Our target was the MaoC like domain-containing protein from Maricaulis.

Target sequence: MNRTASLERSFSQADFDAFAHVSGDNNPIHVDPEFAARTRFGQTVAHGALLCAVLRGLVEELVPGGRQIRQATQYSAPSPVDQRLRFDAEMVAENGSVARIRLQVMRLSDMVITCSGETEVEA

Starting nanobody, numbered sequentially: EVQLVESGGGLVQAGESLRLSCAASGSTVSIQNMGWYRQPPGKQREGVAAIFSNGDTVYAESVKGRFAISKANAKNTVYLQMNSLRPEDTAVYYCKVLRGYRDYWGQGTQVTVSS

The two are predicted to dock like this:
């Protein structure tokens, strides 16, 4: 069985606002609920970078101190405010000092994958 | 290449149970995240249940307490036990390997629940 790390959480609007502040990405789809309500999303949604930040924490659990060689991610659906999300990182291969890790985020209300990808990390 | 074959669908009355099976080949279910999805008539495909490689399970709110997903690793098979079926559970049910950006689906099995 492969080594895995996972966690479940939601993000509040305050979480999105804080991330917007520190990242400088103030696109209203992330921080303005009235704007978001008028879009097809209906709610504010997480920055892709915020999802990646949580996934990086799981990668650190699997390969402490590891150096990222590459990462590829796709954002296939929105991760709205206040919805429970499941984050997964799974080590799928080890070749010498390099680990290949599968990444996934799932919206738990309807089991839609919102982010998927892979990273390679050198220990 | 992964192949998935769903079976166990059929016509039942409300309140009855069915067990769906998903036999996998080309991949080992013990190391994969697996899911069941359904497409009700005239509607978009929606998630039903998932079982992760570590054994964790998640369920759509509409089926919690009624449906149970499991694996039989020796048979390389994933199951969906569906209890207390309702007419709204009528759909084609699909099994899926939940991989990064490449997903493998089965062909589907019809479940029809009459009132």
């Amino acid at each position: 069985m492969n080594r895995t790390a996972s966690l479940e959480r939601s993000f509040s609007q305050a979480d999105f606002d804080a991330f917007a502040h520190v990242s400088g990405d103030n696109n209203p789809i992330h921080v303005d609920p009235e704007f978001a309500a008028r879009t097809r999303f209906g709610q504010t949604v997480a920055h892709g970078a915020l999802l990646c930040a949580v996934l990086r924490g799981l990668v650190e659990e699997l390969v402490p101190g590891g150096r990222q060689i590459r990462q590829a991610t796709q954002y296939s659906a929105p991760s709205p405010v206040d919805q429970r999300l499941r984050f997964d990182a799974e080590m799928v291969a080890e070749n010498g000092s390099v680990a290949r890790i599968r990444l996934q985020v799932m919206r738990l209300s309807d089991m839609v994958i919102t982010c998927s990808g892979e990273t390679e990390v050198e220990a | 290449e992964v192949q998935l074959v769903e079976s166990g669908g059929g016509l039942v009355q409300a309140g009855e149970s069915l067990r769906l099976s998903c036999a996998a080949s080309g991949s080992t279910v013990s190391i994969q995240n697996m899911g069941w999805y359904r497409q009700p008539p005239g509607k978009q495909r929606e998630g039903v249940a998932a079982i992760f490689s570590n054994g964790d399970t998640v369920y759509a709110e509409s089926v919690k307490g009624r449906f149970a997903i499991s694996k039989a690793n020796a048979k390389n098979t994933v199951y969906l036990q569906m209890n207390s079926l309702r007419p709204e559970d009528t759909a084609v049910y699909y099994c899926k390997v939940l991989r990064g950006y490449r997903d493998y689906w089965g062909q589907g099995t019809q479940v029809t629940v009459s009132s």

All the structures and binding effects that follow were computed, not measured.

## Step 1: F52L and D56N

We began in the binder's CDR2 with F52L and D56N. F52 lay against target R86, D88 and M106, while D56 formed a salt bridge with that arginine. Should the binder carry both mutations, the prediction went, its affinity would fall. No reliable pose emerged, so the starting design remained our reference, the best so far. Losing the ring, the charge or both may have been responsible.

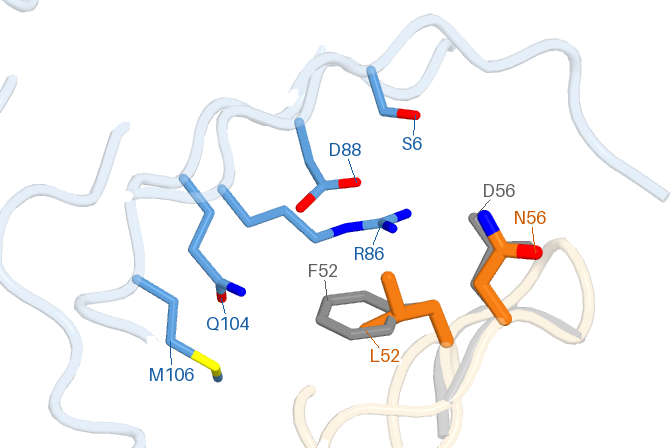
F52L and D56N overlaid on the earlier pose, with old side chains gray, new ones orange, and target residues including R86, D88 and M106 blue. Only one of the repeated predictions is pictured each time, with dashes for its possible hydrogen bonds; the text follows the consensus of the predictions, so the two can differ.

## Step 2: V58T and L98M

V58T replaced a valine resting on target L108 and M111, and L98M a leucine grazing target R102 and Q104. In this mutant, predicted binding was roughly preserved, and the reference stayed. Threonine kept both contacts and methionine packed more closely. Binder G100 and D103 gained bonds to target R102, perhaps offset by binder D56 approaching the like-charged target E8.

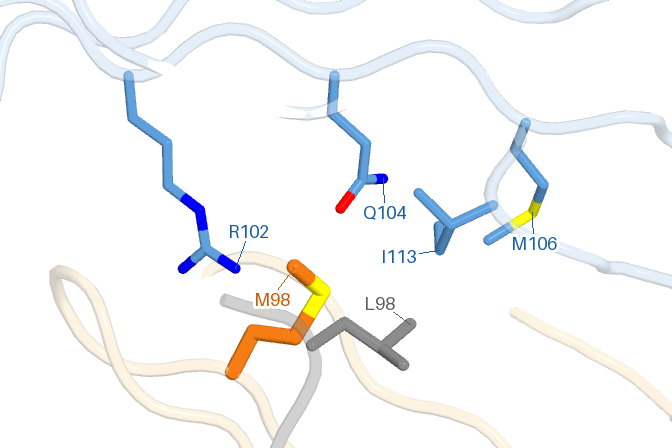
L98M beside target R102, Q104, M106 and I113.

## Step 3: F52I, L98I and Y101N

Here F52I removed the ring against target R86, L98I reshaped a marginal contact, and Y101N replaced a tyrosine on target G117. The computed verdict against the target: unfavorable. With no dependable pose, we could only suspect the loss of two aromatic rings.

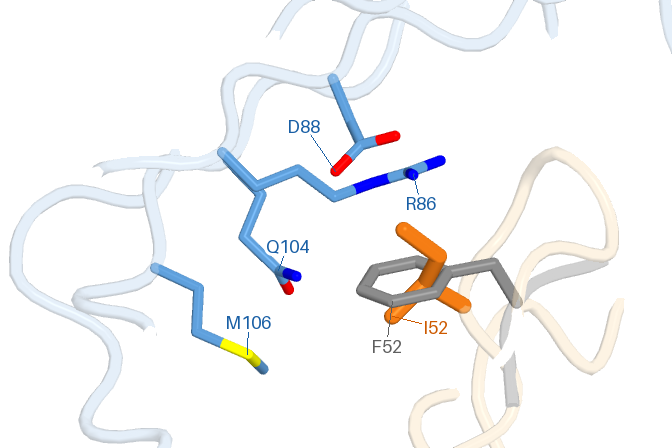
F52I on the earlier pose, near target R86, D88 and M106.

## Step 4: N33D and D56E

N33D put a charge where CDR1 brushed target R102 and Q104, and D56E lengthened the partner of target R86. When binding was assessed, the variant was predicted to bind less strongly than the reference. Its placement was uncertain, leaving the cause open, but keeping an acid at 56 was not enough.

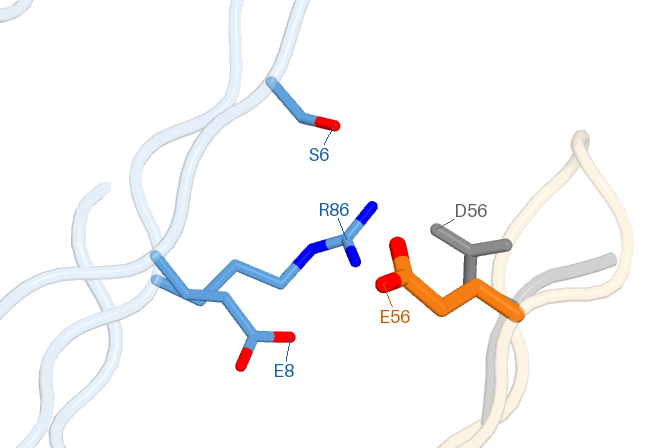
D56E on the earlier pose, near target S6, E8 and R86.

## Step 5: S53K, D56A and L98Q

Next came S53K, where serine skimmed target T4 and E90, D56A at the salt bridge, and L98Q near target R102 and Q104. The expected effect on the binder's hold: looser. The complex could not be modelled confidently, though giving up the salt bridge was a plausible cost.

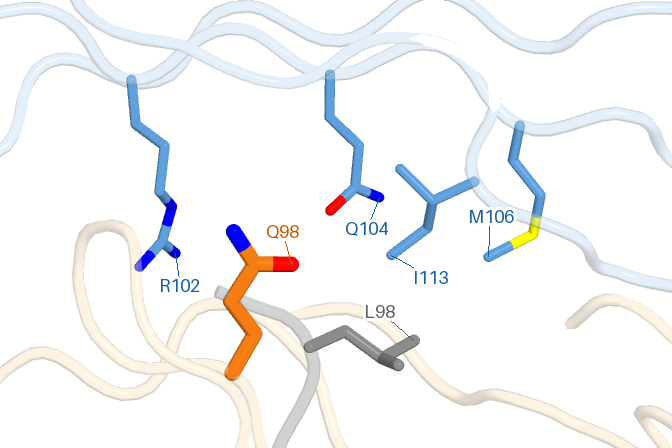
L98Q on the earlier pose, near target R102, Q104 and I113.

## Step 6: Q32N

Q32N shortened a CDR1 side chain that just reached target R102. We examined predicted binding, and the result was a gain, making this the new reference. N32 itself only brushed target N2 and E90, but binder N33 gained a hydrogen bond to E90, and binder L98 settled against target M106. The benefit was probably indirect, through better seating of the loops.

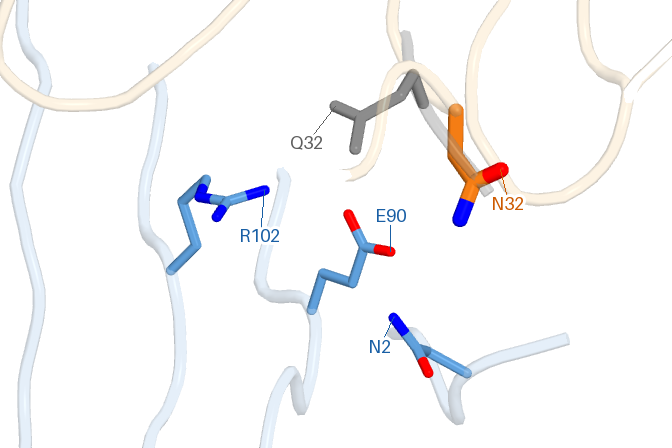
Q32N with target N2, E90 and R102.

## Step 7: Y101F and R102S

In CDR3, Y101F took the hydroxyl off a ring now only grazing target Q74 and S116, while R102S replaced a binder arginine with no steady contact. With both aboard, affinity was predicted to rise, and both were kept. F101 spread across target A72, T73, Q74, S116 and G117, although binder G47 lost its backbone bond to target D110. Binder S102 stayed unengaged. The less polar ring likely lay more easily on these strands, but neither mutation was tested alone.

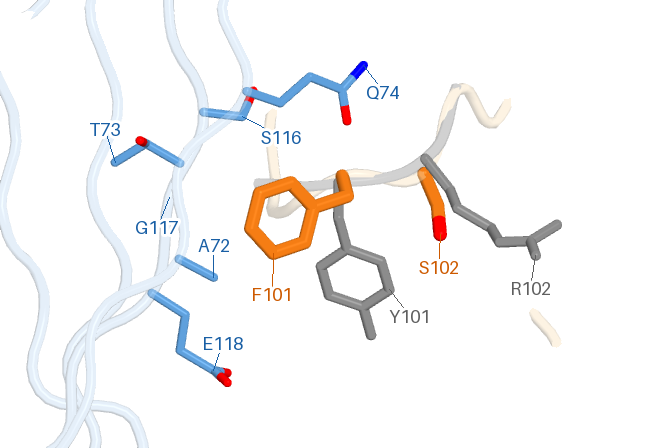
Y101F and R102S with target A72, T73, Q74, S116 and G117.

## Step 8: V58G

V58G removed the side chain lying on target L108 and M111. In this mutant, modelled binding was diminished. Glycine scarcely reached M111, and binder N33 lost its bond to target E90. The valine apparently supplied useful cover for a hydrophobic patch.

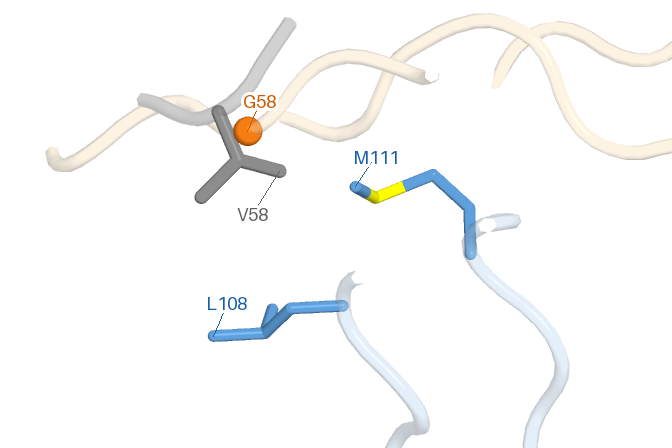
V58G beside target L108 and M111.

## Step 9: V58S

V58S put a small polar residue in that valine's place, against target L108 and M111. The prediction for this pairing: unfavorable. Serine held M111 but lost L108. Since threonine had kept both in step 2, a branched side chain of valine's size seemed to span the patch best.

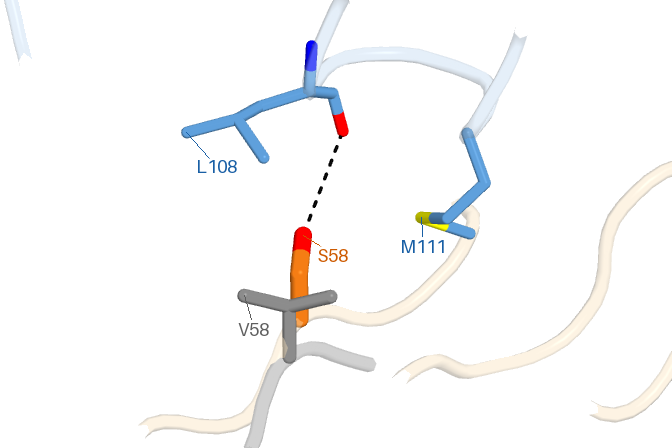
V58S beside target L108 and M111.

## Step 10: N33D, G100P and F101Y

N33D altered the partner of target E90, G100P replaced a glycine whose backbone bonded to target S116, and F101Y restored the hydroxyl on the broadly packed ring. On assessment, the variant was predicted to bind far less strongly than the reference. Both hydrogen bonds vanished, proline leaned on target R102, and tyrosine kept only target G117. Each could have contributed: aspartate repels glutamate, proline constrains the backbone and lacks an amide hydrogen, and hydroxyls are costly to bury.

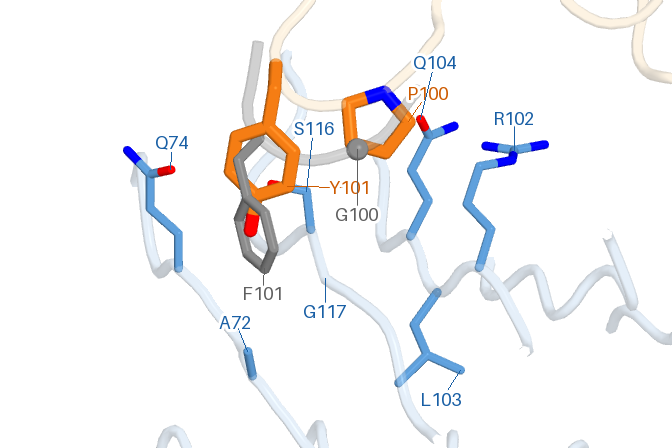
F101Y and G100P with target Q74, R102, S116 and G117.

## Step 11: F52D, K96I and R99Y

F52D replaced the ring on target R86 and M106, K96I a lysine grazing target I113, and R99Y an arginine against target R102. The computed effect on the binder's grip: much looser. No trustworthy pose was available to explain it, though an acid near target D88 was a reasonable suspect. Every variant lacking F52 had fared worse, always alongside other mutations.

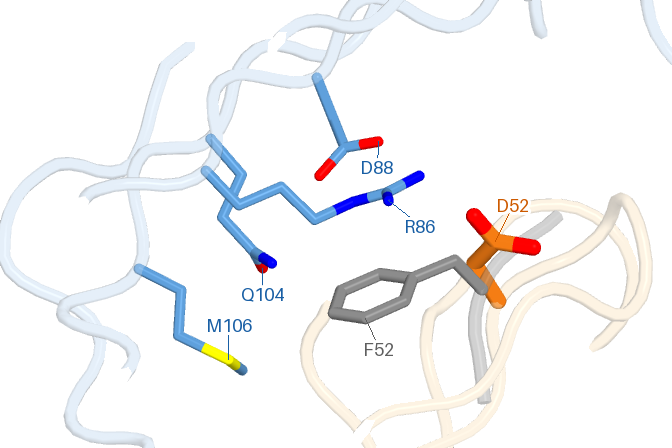
F52D on the earlier pose, near target R86, D88 and M106.

## Step 12: F101G

F101G deleted the ring covering target A72 through Q74, S116 and G117. The result for predicted binding was a loss relative to the reference. Only a faint touch on S116 survived, and binder N33 again let go of target E90. This single mutation argued that the ring's packing mattered.

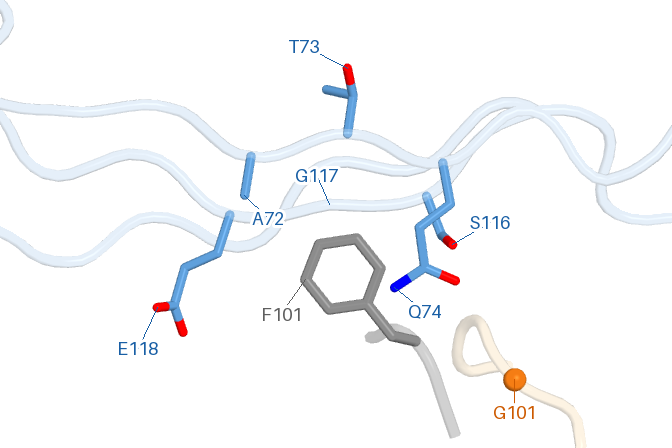
F101G with target A72, T73, Q74, S116 and G117.

## Step 13: Y59K and G100R

Y59K changed a tyrosine skimming target M111, and G100R the glycine bonded to target S116. Should the binder carry these, its affinity was expected to drop. Neither new residue found a steady partner, and binder F101 lost target A72 and T73. A bulky arginine may have displaced CDR3, though the lysine could have shared the blame.

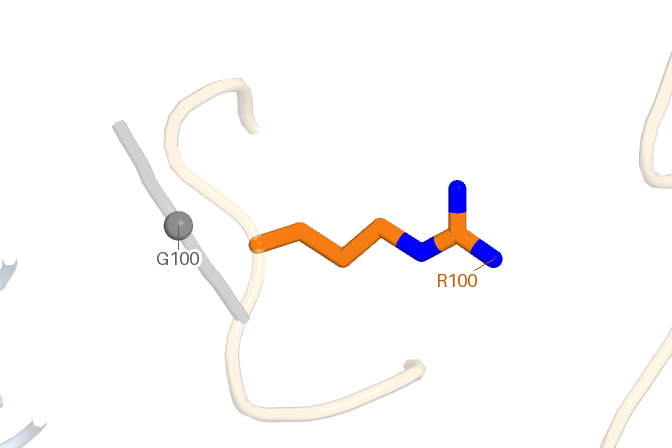
G100R in the binder.

## Step 14: N33T and M34V

Back in CDR1, N33T replaced the asparagine bonded to target E90, and M34V a methionine without steady target contact. In this mutant, predicted binding was enhanced, and it became the reference. T33 bonded to target Q104 instead, and the backbone of binder I31 to target R102. Binder A50 took over from L98 against target M106. The two branched residues may have reseated the loop together.

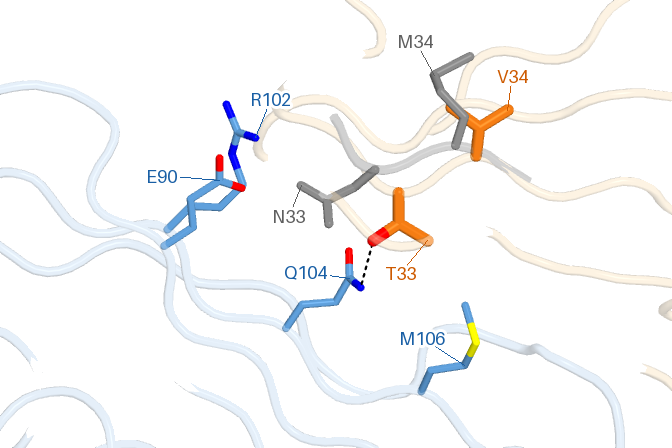
N33T and M34V with target E90, R102, Q104 and M106.

## Step 15: L98D

L98D put an acid in place of a leucine now resting on target I113. The modelled verdict: favorable, and the mutation was carried forward. Aspartate also lay against I113, so the contacts did not explain the gain.

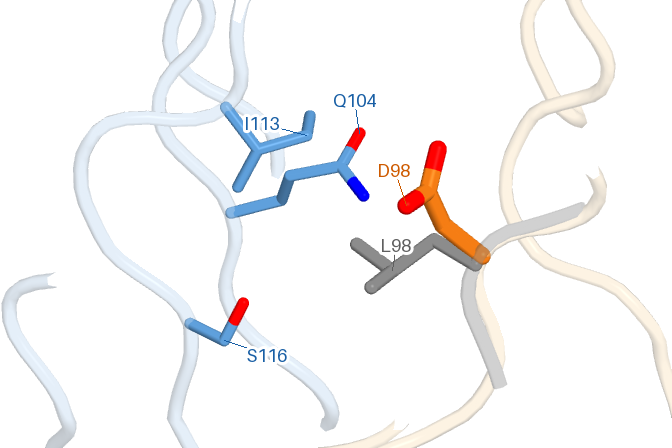
L98D with target Q104, I113 and S116.

## Step 16: R99T, G100S and D103E

R99T and D103E changed residues with no steady contact in the reference, and G100S a glycine now only brushing target R102 and S116. Assessed against the target, the variant was predicted to bind more strongly than the reference, and replaced it. S100 made backbone hydrogen bonds with target S116 and G117, plus a hydrogen bond to target E118. T99 hardly engaged and E103 stayed free. Binder N54 gained target T4, while F101 gave up target T73 and S116. Serine's bonds along the strand were the likeliest reason, though it was not tested alone.

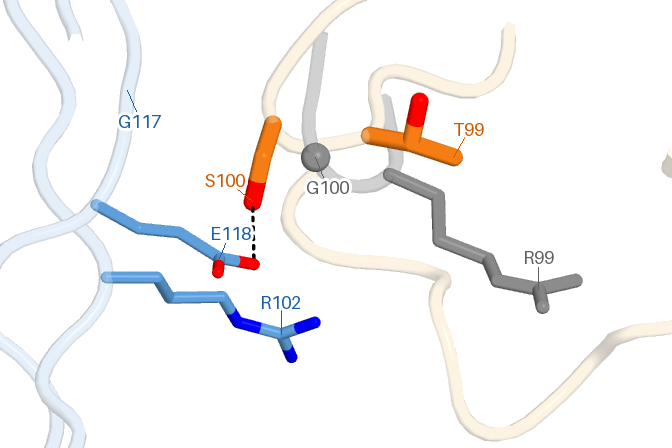
G100S and R99T with target R102, G117 and E118.

## Step 17: T33E

T33E put a longer, charged residue where threonine bonded to target Q104. We examined predicted binding and found a large loss relative to the reference. The Q104 bond survived, but the backbones of binder S30 and I31 released target R102, and F101 lost target Q74. Glutamate's length or charge probably pushed CDR1 out of position.

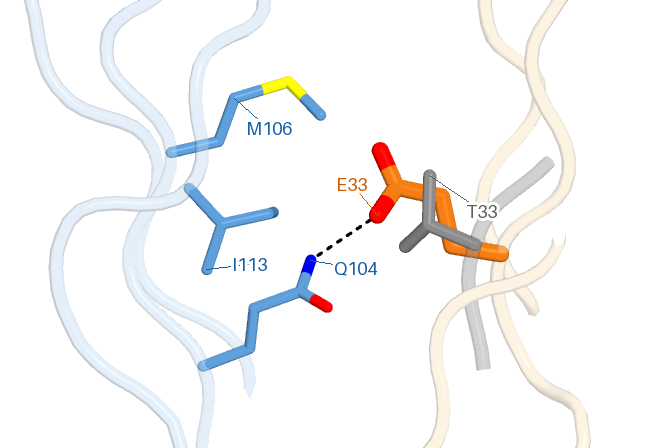
T33E with target Q104, M106 and I113.

## What this target wanted

The best design came from step 16, carrying Q32N, N33T, M34V, L98D, R99T, G100S, Y101F, R102S and D103E. It was predicted to bind far better than the start, with a confidently modelled interface.

Final sequence: EVQLVESGGGLVQAGESLRLSCAASGSTVSINTVGWYRQPPGKQREGVAAIFSNGDTVYAESVKGRFAISKANAKNTVYLQMNSLRPEDTAVYYCKVDTSFSEYWGQGTQVTVSS

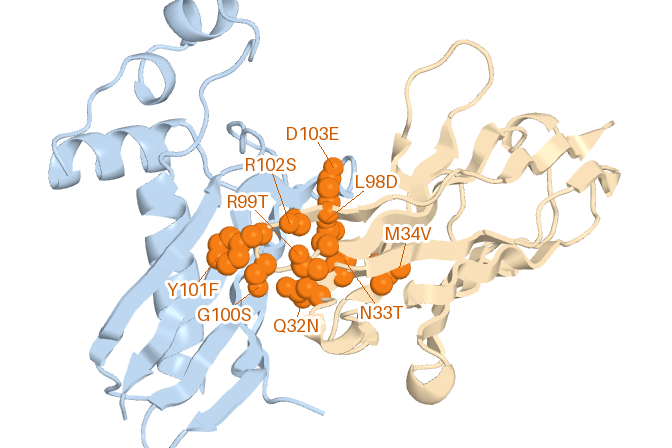
The final complex, with the target pale blue, the binder pale orange and the mutated side chains as orange spheres.

So what did the predictions favor? In CDR2, they favored what was already there: an aromatic ring at 52 on target R86 and M106, aspartate at 56 pairing with R86, and a valine-sized residue at 58 spanning target L108 and M111. Framework Y37 also held M111.

In CDR1, they favored compact polar residues, asparagine at 32 and threonine at 33, with the threonine bonding to target Q104 and the nearby backbone to target R102. In CDR3, they favored aspartate at 98 against target I113, serine at 100 bonding along target S116 through E118, and phenylalanine at 101 over target A72, Q74 and G117.

They argued most directly against shrinking binder positions 58 or 101 and against glutamate at 33. Less certainly, because those mutations came in groups, they also discouraged replacing F52 or D56, aspartate at 33, and proline or arginine at 100.